# Mutations of a nanobody modelled against a PRD domain-containing protein

The target is a PRD domain-containing protein from *Anaerostipes hadrus*.

Target sequence: MNQITELINTVLQIVRIHFKIDLNEESISYERFLTHLKFFAARVFDHMEYKDTMQEIYKVMVEQNENAFSGVKKIAEYIKKQYNYKLTIDEQLYLLIHIKRILDEQTK

Starting nanobody, numbered sequentially along the chain: EVKLVESGGGLVQPGGSLRLSCAASGSISILPFVGWYRQTPGKQRDLVADIMRPGDTYYGDSVKGRFTISRDNTKNTVYLQMNSLKPEDTAVYYCYGETFNLQEYWGQGTQVTVSS

Structure prediction before any mutation:
């Protein structure tokens, strides 16, 4: 199992455990999240970063989505500890929106 | 508020190509996701492709390798290059965008017909 696959699987497991949900692997929202995680993993291992361009939006989104953001924080802690990679605010925002979409679908 | 207008649809033979454009009336940069859905009569809209503001892309399995999405922030436009078109690609193609709060914006649609 390569490091990209390990990262992706661990992030997905963090989401499952932290939110106590089953991920619907046949859903479009899951496929979009998985695809994003592939790009995210590539950035982690290539030491590439999104630039911080959305500071104002970040403040609003964190305040309005504290539950979803708690999952983003767990992912950020894992990535920092395991790969010494600090998520930029833009990276956190895109993780947040993917998680928010998945969580919103669970409540239907 | 964002208004989305599609163009570039039409009739094409199997194996042909078309390029769809979607022009936005507001800044496309406020939409973290922009892309394309398609719909055949009697069926739900299917996500064809989207592109995130930083450039990350998603493609549905049926179009992967044949379709390419891109965005030009200076023109507030999103493009869908469709190659190797099949009769199964016949549909109305809708430009869409999502805000950070998952509010959706939709265009009126453009017909793509792939027929010999």
């Amino acid at each position: 199992m390569n490091q990209i696959t390990e990262l992706i699987n661990t992030v997905l497991q963090i989401v499952r455990i932290h939110f106590k949900i089953d991920l619907n692997e046949e859903s479009i929202s899951y496929e979009r999240f998985l695809t994003h995680l592939k790009f995210f993993a590539a950035r982690v291992f290539d030491h590439m970063e999104y630039k911080d361009t959305m500071q104002e939006i970040y403040k609003v989104m964190v305040e309005q989505n504290e539950n979803a953001f708690s999952g983003v924080k767990k992912i950020a802690e894992y990535i920092k500890k395991q790969y010494n990679y600090k998520l930029t605010i833009d990276e956190q925002l895109y993780l947040l929106i993917h998680i928010k979409r998945i969580l919103d679908e669970q409540t239907k | 508020e964002v208004k989305l207008v599609e163009s570039g649809g039409g009739l094409v033979q199997p194996g042909g190509s078309l390029r769809l454009s979607c022009a936005a009336s507001g800044s496309i940069s406020i939409l973290p996701f922009v892309g394309w859905y398609r719909q055949t009569p009697g069926k739900q809209r299917d996500l064809v492709a989207d592109i995130m503001r930083p450039g990350d892309t998603y493609y549905g399995d049926s179009v992967k390798g044949r379709f390419t999405i891109s965005r030009d922030n200076t023109k507030n436009t999103v493009y869908l290059q469709m190659n190797s078109l099949k009769p199964e690609d016949t549909a109305v193609y809708y430009c869409y965008g999502e805000t950070f709060n998952l509010q959706e914006y939709w265009g009126q649609g453009t017909q793509v017909t792939v027929s010999s």

All structures and binding outcomes described here are computed, and none has been measured.

## The central helices and their flanks

The first mutant is P32Y+Y58W. Pro32 in CDR1 rests on target Tyr94 and Ile97, and Tyr58 in CDR2 on target Glu31, Arg32 and Thr35. Relative to the starting design, the pair helps predicted binding and becomes the best design so far. Tyr32 keeps the proline's partners and adds a hydrogen bond to target His98, while Trp58 lies against target Ile28 and Glu31. Either larger ring could account for the gain.

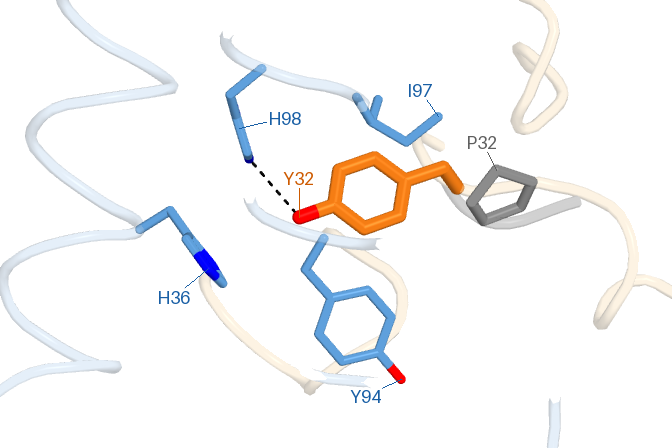
P32Y, with the old side chain in gray, the new one in orange, and target His36, Tyr94, Ile97 and His98 in blue. Only one of the repeated predictions is pictured each time, with dashes for its possible hydrogen bonds; the text counts only contacts that most of the models share.

T57R+F100K changes Thr57 in CDR2, which grazes target Thr35 and Phe39, and Phe100 in CDR3, which sits among target Met54, Ile57, Leu93, Tyr94 and Ile97. With these mutations, the modelled association seems to deteriorate sharply, and both are discarded. No reliable bound arrangement emerges. Placing a charged lysine in a hydrophobic patch is a likely cause, although the arginine may contribute.

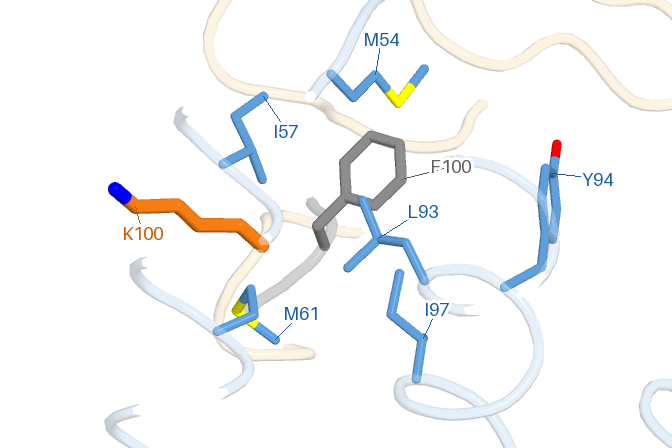
F100K with target Met54, Ile57, Met61, Leu93, Tyr94 and Ile97.

Y32A+M52E+P54L replaces the new Tyr32 and two CDR2 residues: Met52, which touches target Arg32 and Thr35, and Pro54, which touches target Tyr50 and Tyr94. Introducing them is predicted to raise binding greatly, and all three are carried forward. Glu52 hydrogen-bonds to target His36 and His98, Ala32 makes a backbone hydrogen bond to target Tyr94, and Leu54 meets target Tyr50 and Asp90. A carboxylate bridging the histidines is a plausible source of the gain, with alanine perhaps making room, but neither is tested alone.

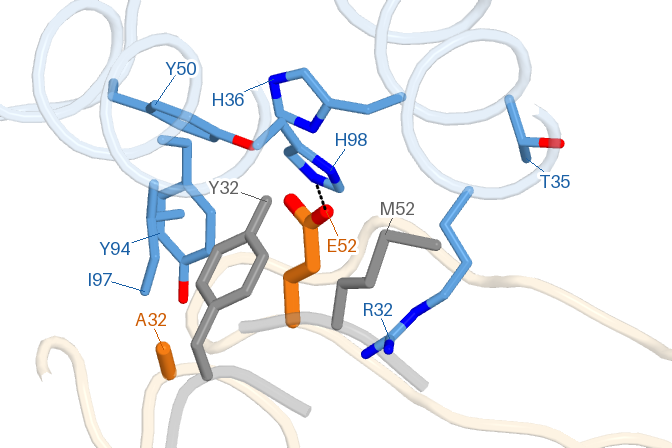
M52E and Y32A with target Arg32, Thr35, His36, Tyr94, Ile97 and His98.

F33Y+W58D alters Phe33 in CDR1, which contacts target Tyr94, Ile97, His98 and Arg101, and Trp58, which now covers target Ile28, Arg32 and Thr35. In the best design so far, the pair appears highly unfavorable to predicted binding and is not kept. Tyr33 hydrogen-bonds to target His98 but leaves Tyr94 and Ile97. Asp58 hydrogen-bonds to target Thr35 but sits near the like-charged Glu31. The new polar bonds probably cannot repay the lost nonpolar contact.

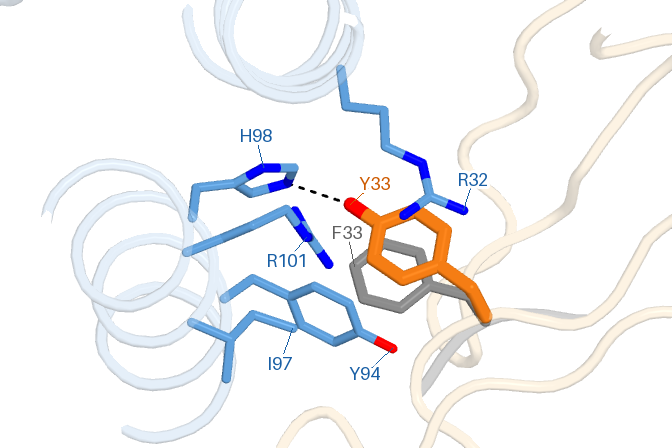
F33Y with target Arg32, Tyr94, Ile97, His98 and Arg101.

## CDR3 and the surface around target Ile97

In T99F+F100W+L102W, Thr99 has no stable partner, Phe100 occupies the hydrophobic patch, which now includes target Met61, and Leu102 lies along target Lys100 and Arg101. One would expect this mutant to bind more weakly than the best design so far, so it is set aside. Phe99 reaches target Ile57, Trp100 keeps the same neighbors, and Trp102 turns from target Arg101 toward Met61 and Ile97. The added bulk may disturb the fit nearby, since binder Phe33 also loses target Arg101.

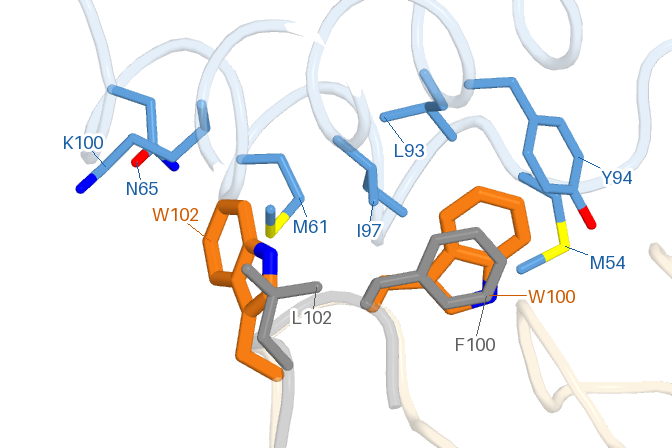
F100W and L102W with target Met54, Met61, Leu93, Tyr94, Ile97 and Lys100.

L54Q+E98Q+L102Y changes Leu54, beside target Tyr50 and Asp90; Glu98 in CDR3, which forms salt bridges with target Arg32 and Arg101; and Leu102, against target Lys100 and Arg101. The combination weakens the computed interaction and is dropped. Neutral Gln98 only brushes target Arg101, Tyr102 shifts toward target Met61, and Gln54 retains only target Tyr50. Removing a negative charge from between the arginines is a likely cost, though not an isolated one.

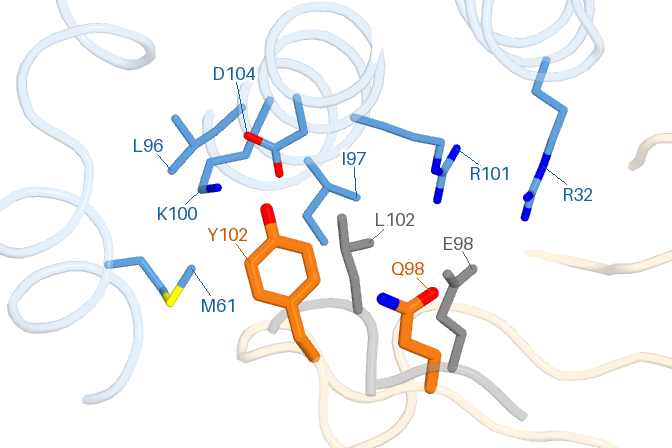
L102Y and E98Q with target Arg32, Met61, Ile97, Lys100 and Arg101.

L54R+F100Y again replaces Leu54 at target Tyr50 and Asp90, along with Phe100 in the hydrophobic patch. When modelled, the pair neither helps nor hurts binding appreciably, and the best design so far stands. Tyr100 preserves the phenylalanine's contacts, suggesting that the patch accepts a similar ring. Arg54 adds contact with target Met54 but approaches the positive Arg43, effects that may cancel.

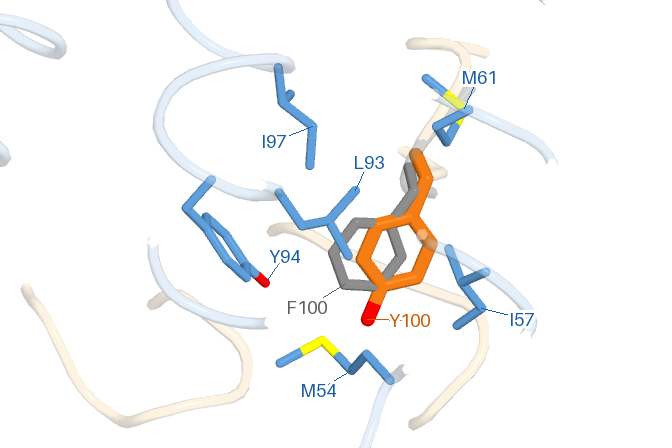
F100Y with target Met54, Ile57, Met61, Leu93, Tyr94 and Ile97.

## The CDR2 face and neighboring loops

F33K+R53Y+W58D replaces Phe33 at target Tyr94, Ile97, His98 and Arg101, Trp58 at target Ile28, Arg32 and Thr35, and Arg53 in CDR2, which touches target Met54 and bonds through its backbone to Tyr94. With these changes, the predicted association deteriorates severely, and none is retained. The nanobody shifts on the target. Tyr53 finds target Met54, Leu93 and Tyr94, but Asp58 has no lasting partner and Lys33 lies near target Arg32 and Arg101. Charge repulsion and the loss of both rings probably dominate.

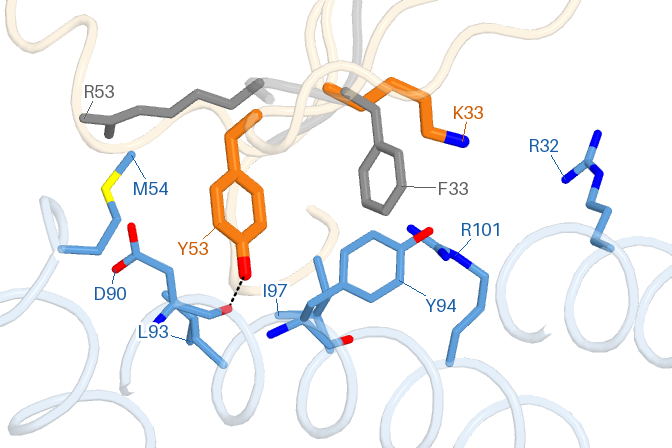
R53Y and F33K with target Arg32, Met54, Asp90, Leu93, Tyr94 and Arg101.

L54T+T57V+L102M alters Leu54 at target Tyr50 and Asp90, Thr57 at the edge of target Thr35 and Phe39, and Leu102 at target Lys100 and Arg101. Introducing the three is expected to lower binding, and they are not adopted. Thr54 loses target Asp90, and Val57 remains peripheral. Met102 trades target Arg101 for Met61 and Ile97, while binder Glu98 loses its salt bridge to target Arg32. A slight rearrangement of CDR3 may explain the decline.

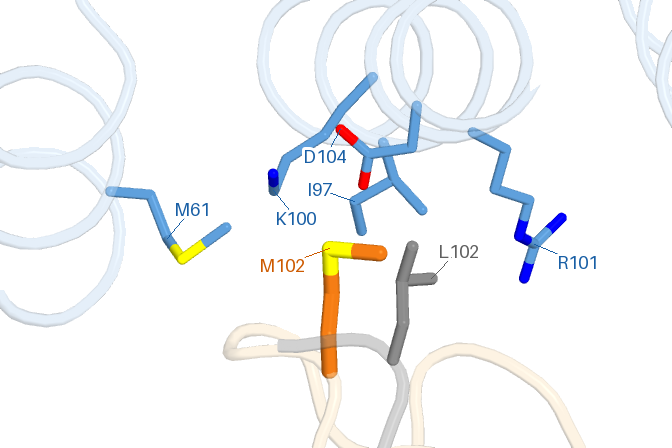
L102M with target Met61, Ile97, Lys100, Arg101 and Asp104.

F33N+D50G+D56W removes Phe33 from its site at target Tyr94 and Ile97, together with two CDR2 acids. Asp50 pairs with target Arg32, while Asp56 pairs with target Arg43, hydrogen-bonds to His36 and Tyr50, and touches Phe39. The set seems very unfavorable to binding in the model and is discarded. Trp56 spreads over target His36, Phe39, Phe40 and Arg43, but Asn33 makes only glancing contacts and Gly50 none that persist. Those losses could mask any benefit from the tryptophan.

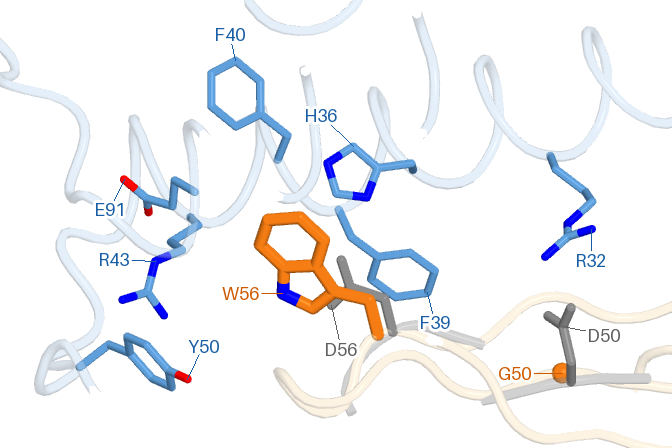
D56W and D50G with target Arg32, His36, Phe39, Phe40, Arg43 and Tyr50.

D56Y+T99D+E104K also replaces Asp56, with its polar links to target His36, Arg43 and Tyr50, and changes Thr99 and Glu104 in CDR3, neither of which steadily touches the target. This mutant is expected to bind more tightly, and it becomes the best design so far. Tyr56 gives up the salt bridge and lies against target His36, Phe39 and Phe40, while Asp99 and Lys104 stay out of contact. Aromatic packing is the likeliest explanation, although indirect effects of the CDR3 charges cannot be excluded.

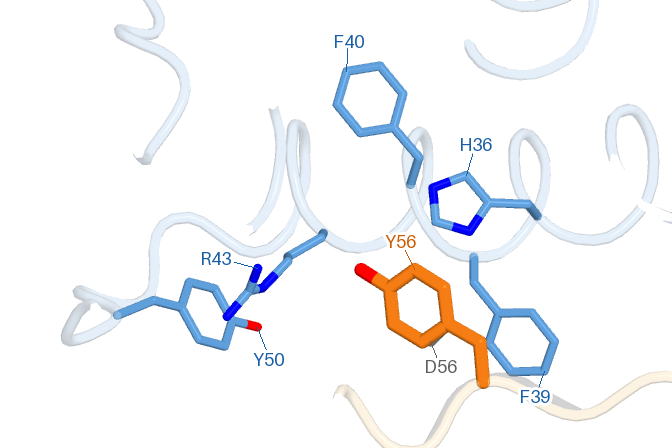
D56Y with target His36, Phe39, Phe40, Arg43 and Tyr50.

## Contacts around target Tyr94

F33I+D50L+F100L puts aliphatic side chains in place of Phe33 and Phe100, which both touch target Tyr94 and Ile97, and of Asp50, the partner of target Arg32. The mutations greatly weaken the predicted interaction and are dropped. The complex cannot be modelled with confidence, so no new contacts can be assigned. Hydrophobicity alone may not replace two flat rings and a salt bridge.

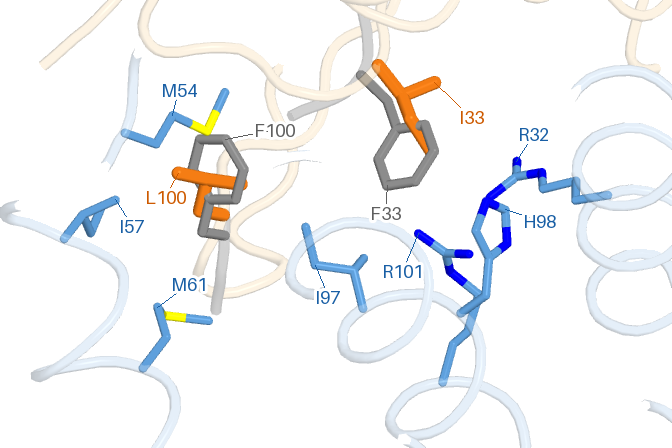
F100L and F33I with target Arg32, Met54, Ile57, Met61, Ile97 and His98.

In R53F+N101V+L102A, Arg53 now hydrogen-bonds to target Thr53 and contacts Met54 and Tyr94. Asn101 in CDR3 skims target Met61, Gln64 and Lys100, and Leu102 rests on target Ile97, Lys100 and Arg101. The set badly hurts computed binding and is not kept. Phe53 preserves the packing but loses the bonds to target Thr53, Val101 stays marginal, and Ala102 falls out of contact. Binder Glu98 also releases target Arg32, so several losses probably add up.

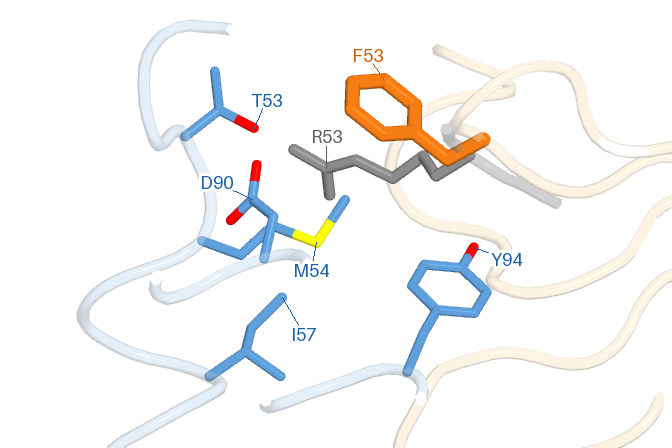
R53F with target Thr53, Met54, Ile57, Asp90 and Tyr94.

## The regions around target Phe39 and Arg32

F33Y+Y56D+W58D changes Phe33 at target Tyr94, Ile97, His98 and Arg101, Tyr56 at target His36, Phe39 and Phe40, and Trp58 at target Ile28, Arg32 and Thr35. With this combination, the modelled association seems to worsen markedly, and the best design so far is unchanged. Asp56 regains the salt bridge to target Arg43, but Tyr33 loses target Ile97 and Arg101, and Asp58 touches only target Thr35. Polar contacts again appear a poor exchange for aromatic coverage.

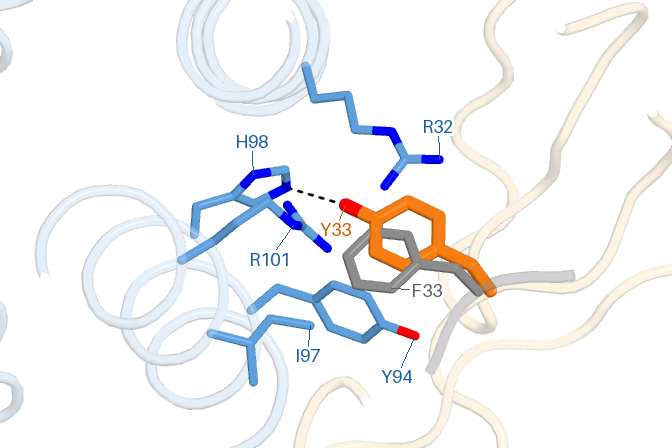
F33Y with target Arg32, Tyr94, Ile97, His98 and Arg101.

Y56K+L102E places charges where Tyr56 meets target His36, Phe39 and Phe40 and where Leu102 meets target Ile97, Lys100 and Arg101. Introducing them is predicted to lower binding substantially, so both are discarded. Lys56 loses target Phe40, and binder Glu52 loses its hydrogen bond to target His98. Glu102 pairs with target Lys100 but lies close to the acidic Asp104. Both sites seem to prefer uncharged packing.

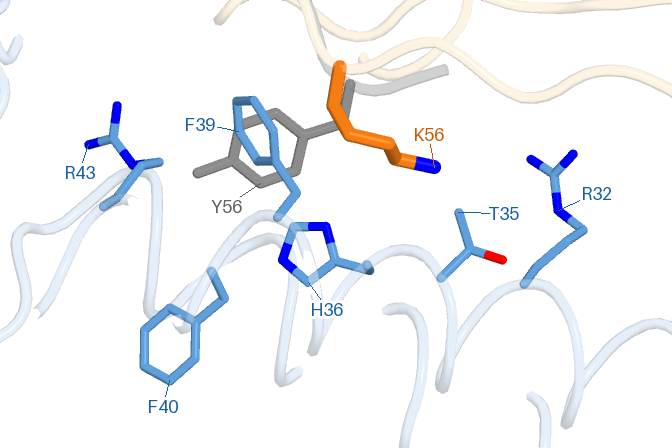
Y56K with target Arg32, Thr35, His36, Phe39, Phe40 and Arg43.

S29Y+Y56F+Y96E alters Ser29 in CDR1, which grazes target Ile57; Tyr56, against target His36, Phe39 and Phe40; and Tyr96 in CDR3, which hydrogen-bonds to target Arg32. The mutations seem largely inconsequential for predicted binding and are not carried forward. Phe56 keeps the tyrosine's partners and adds target Arg43, while Tyr29 and Glu96 make no stable contact. The hydroxyl at position 56 and the bond from Tyr96 both appear dispensable, unless opposing effects cancel.

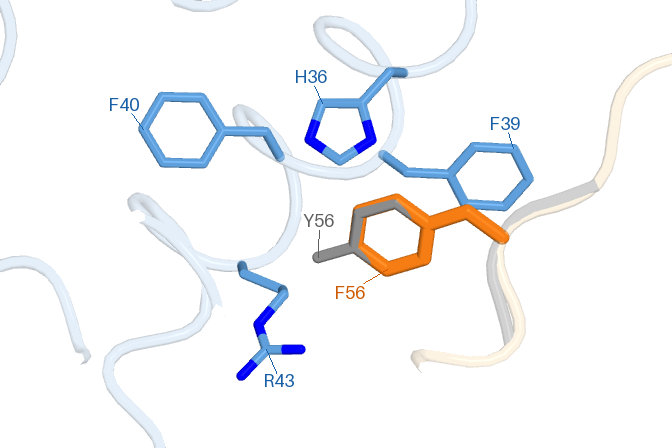
Y56F with target His36, Phe39, Phe40 and Arg43.

## The complete interface

The best design overall carries P32A+M52E+P54L+D56Y+Y58W+T99D+E104K. It is predicted to bind far better than the starting nanobody, and its interface is modelled with confidence.

Final sequence: EVKLVESGGGLVQPGGSLRLSCAASGSISILAFVGWYRQTPGKQRDLVADIERLGYTWYGDSVKGRFTISRDNTKNTVYLQMNSLKPEDTAVYYCYGEDFNLQKYWGQGTQVTVSS

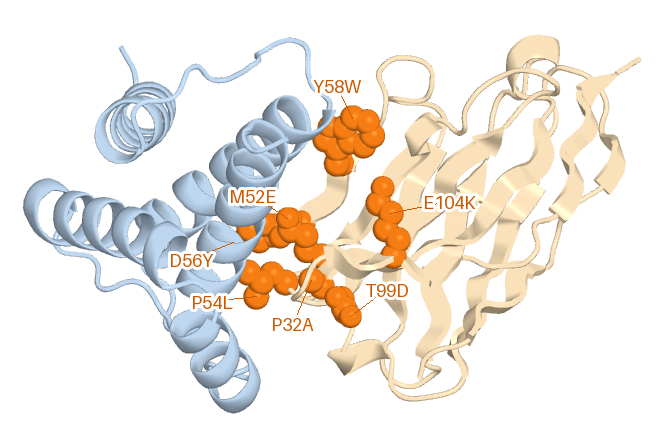
The whole final complex, with the target in pale blue, the binder in pale orange, and side chains that differ from the start as orange spheres.

The predictions favor aromatic side chains at four binder positions: Phe33 against target Tyr94, Ile97 and His98; Phe or Tyr at 100 in the patch around target Met54, Ile57 and Leu93; Tyr or Phe at 56 beside target Phe39 and Phe40; and Trp58 over target Ile28, Arg32 and Thr35. They also favor acids facing the target's arginines and histidines, with Asp50 at Arg32, Glu98 between Arg32 and Arg101, and Glu52 between His36 and His98. The best model completes this arrangement with a small Ala32, an Arg53 that bonds to target Thr53, and Leu102 along target Ile97, Lys100 and Arg101.

The predictions argue against lysine at binder positions 33, 56 or 100, aspartate at 58, and extra bulk throughout CDR3. Every mutant that replaces Phe33 or Leu102 also fares worse. Because mutations always come in groups, these preferences are inferences, but together they favor keeping the acids paired and not trading a well-packed ring for an extra polar bond.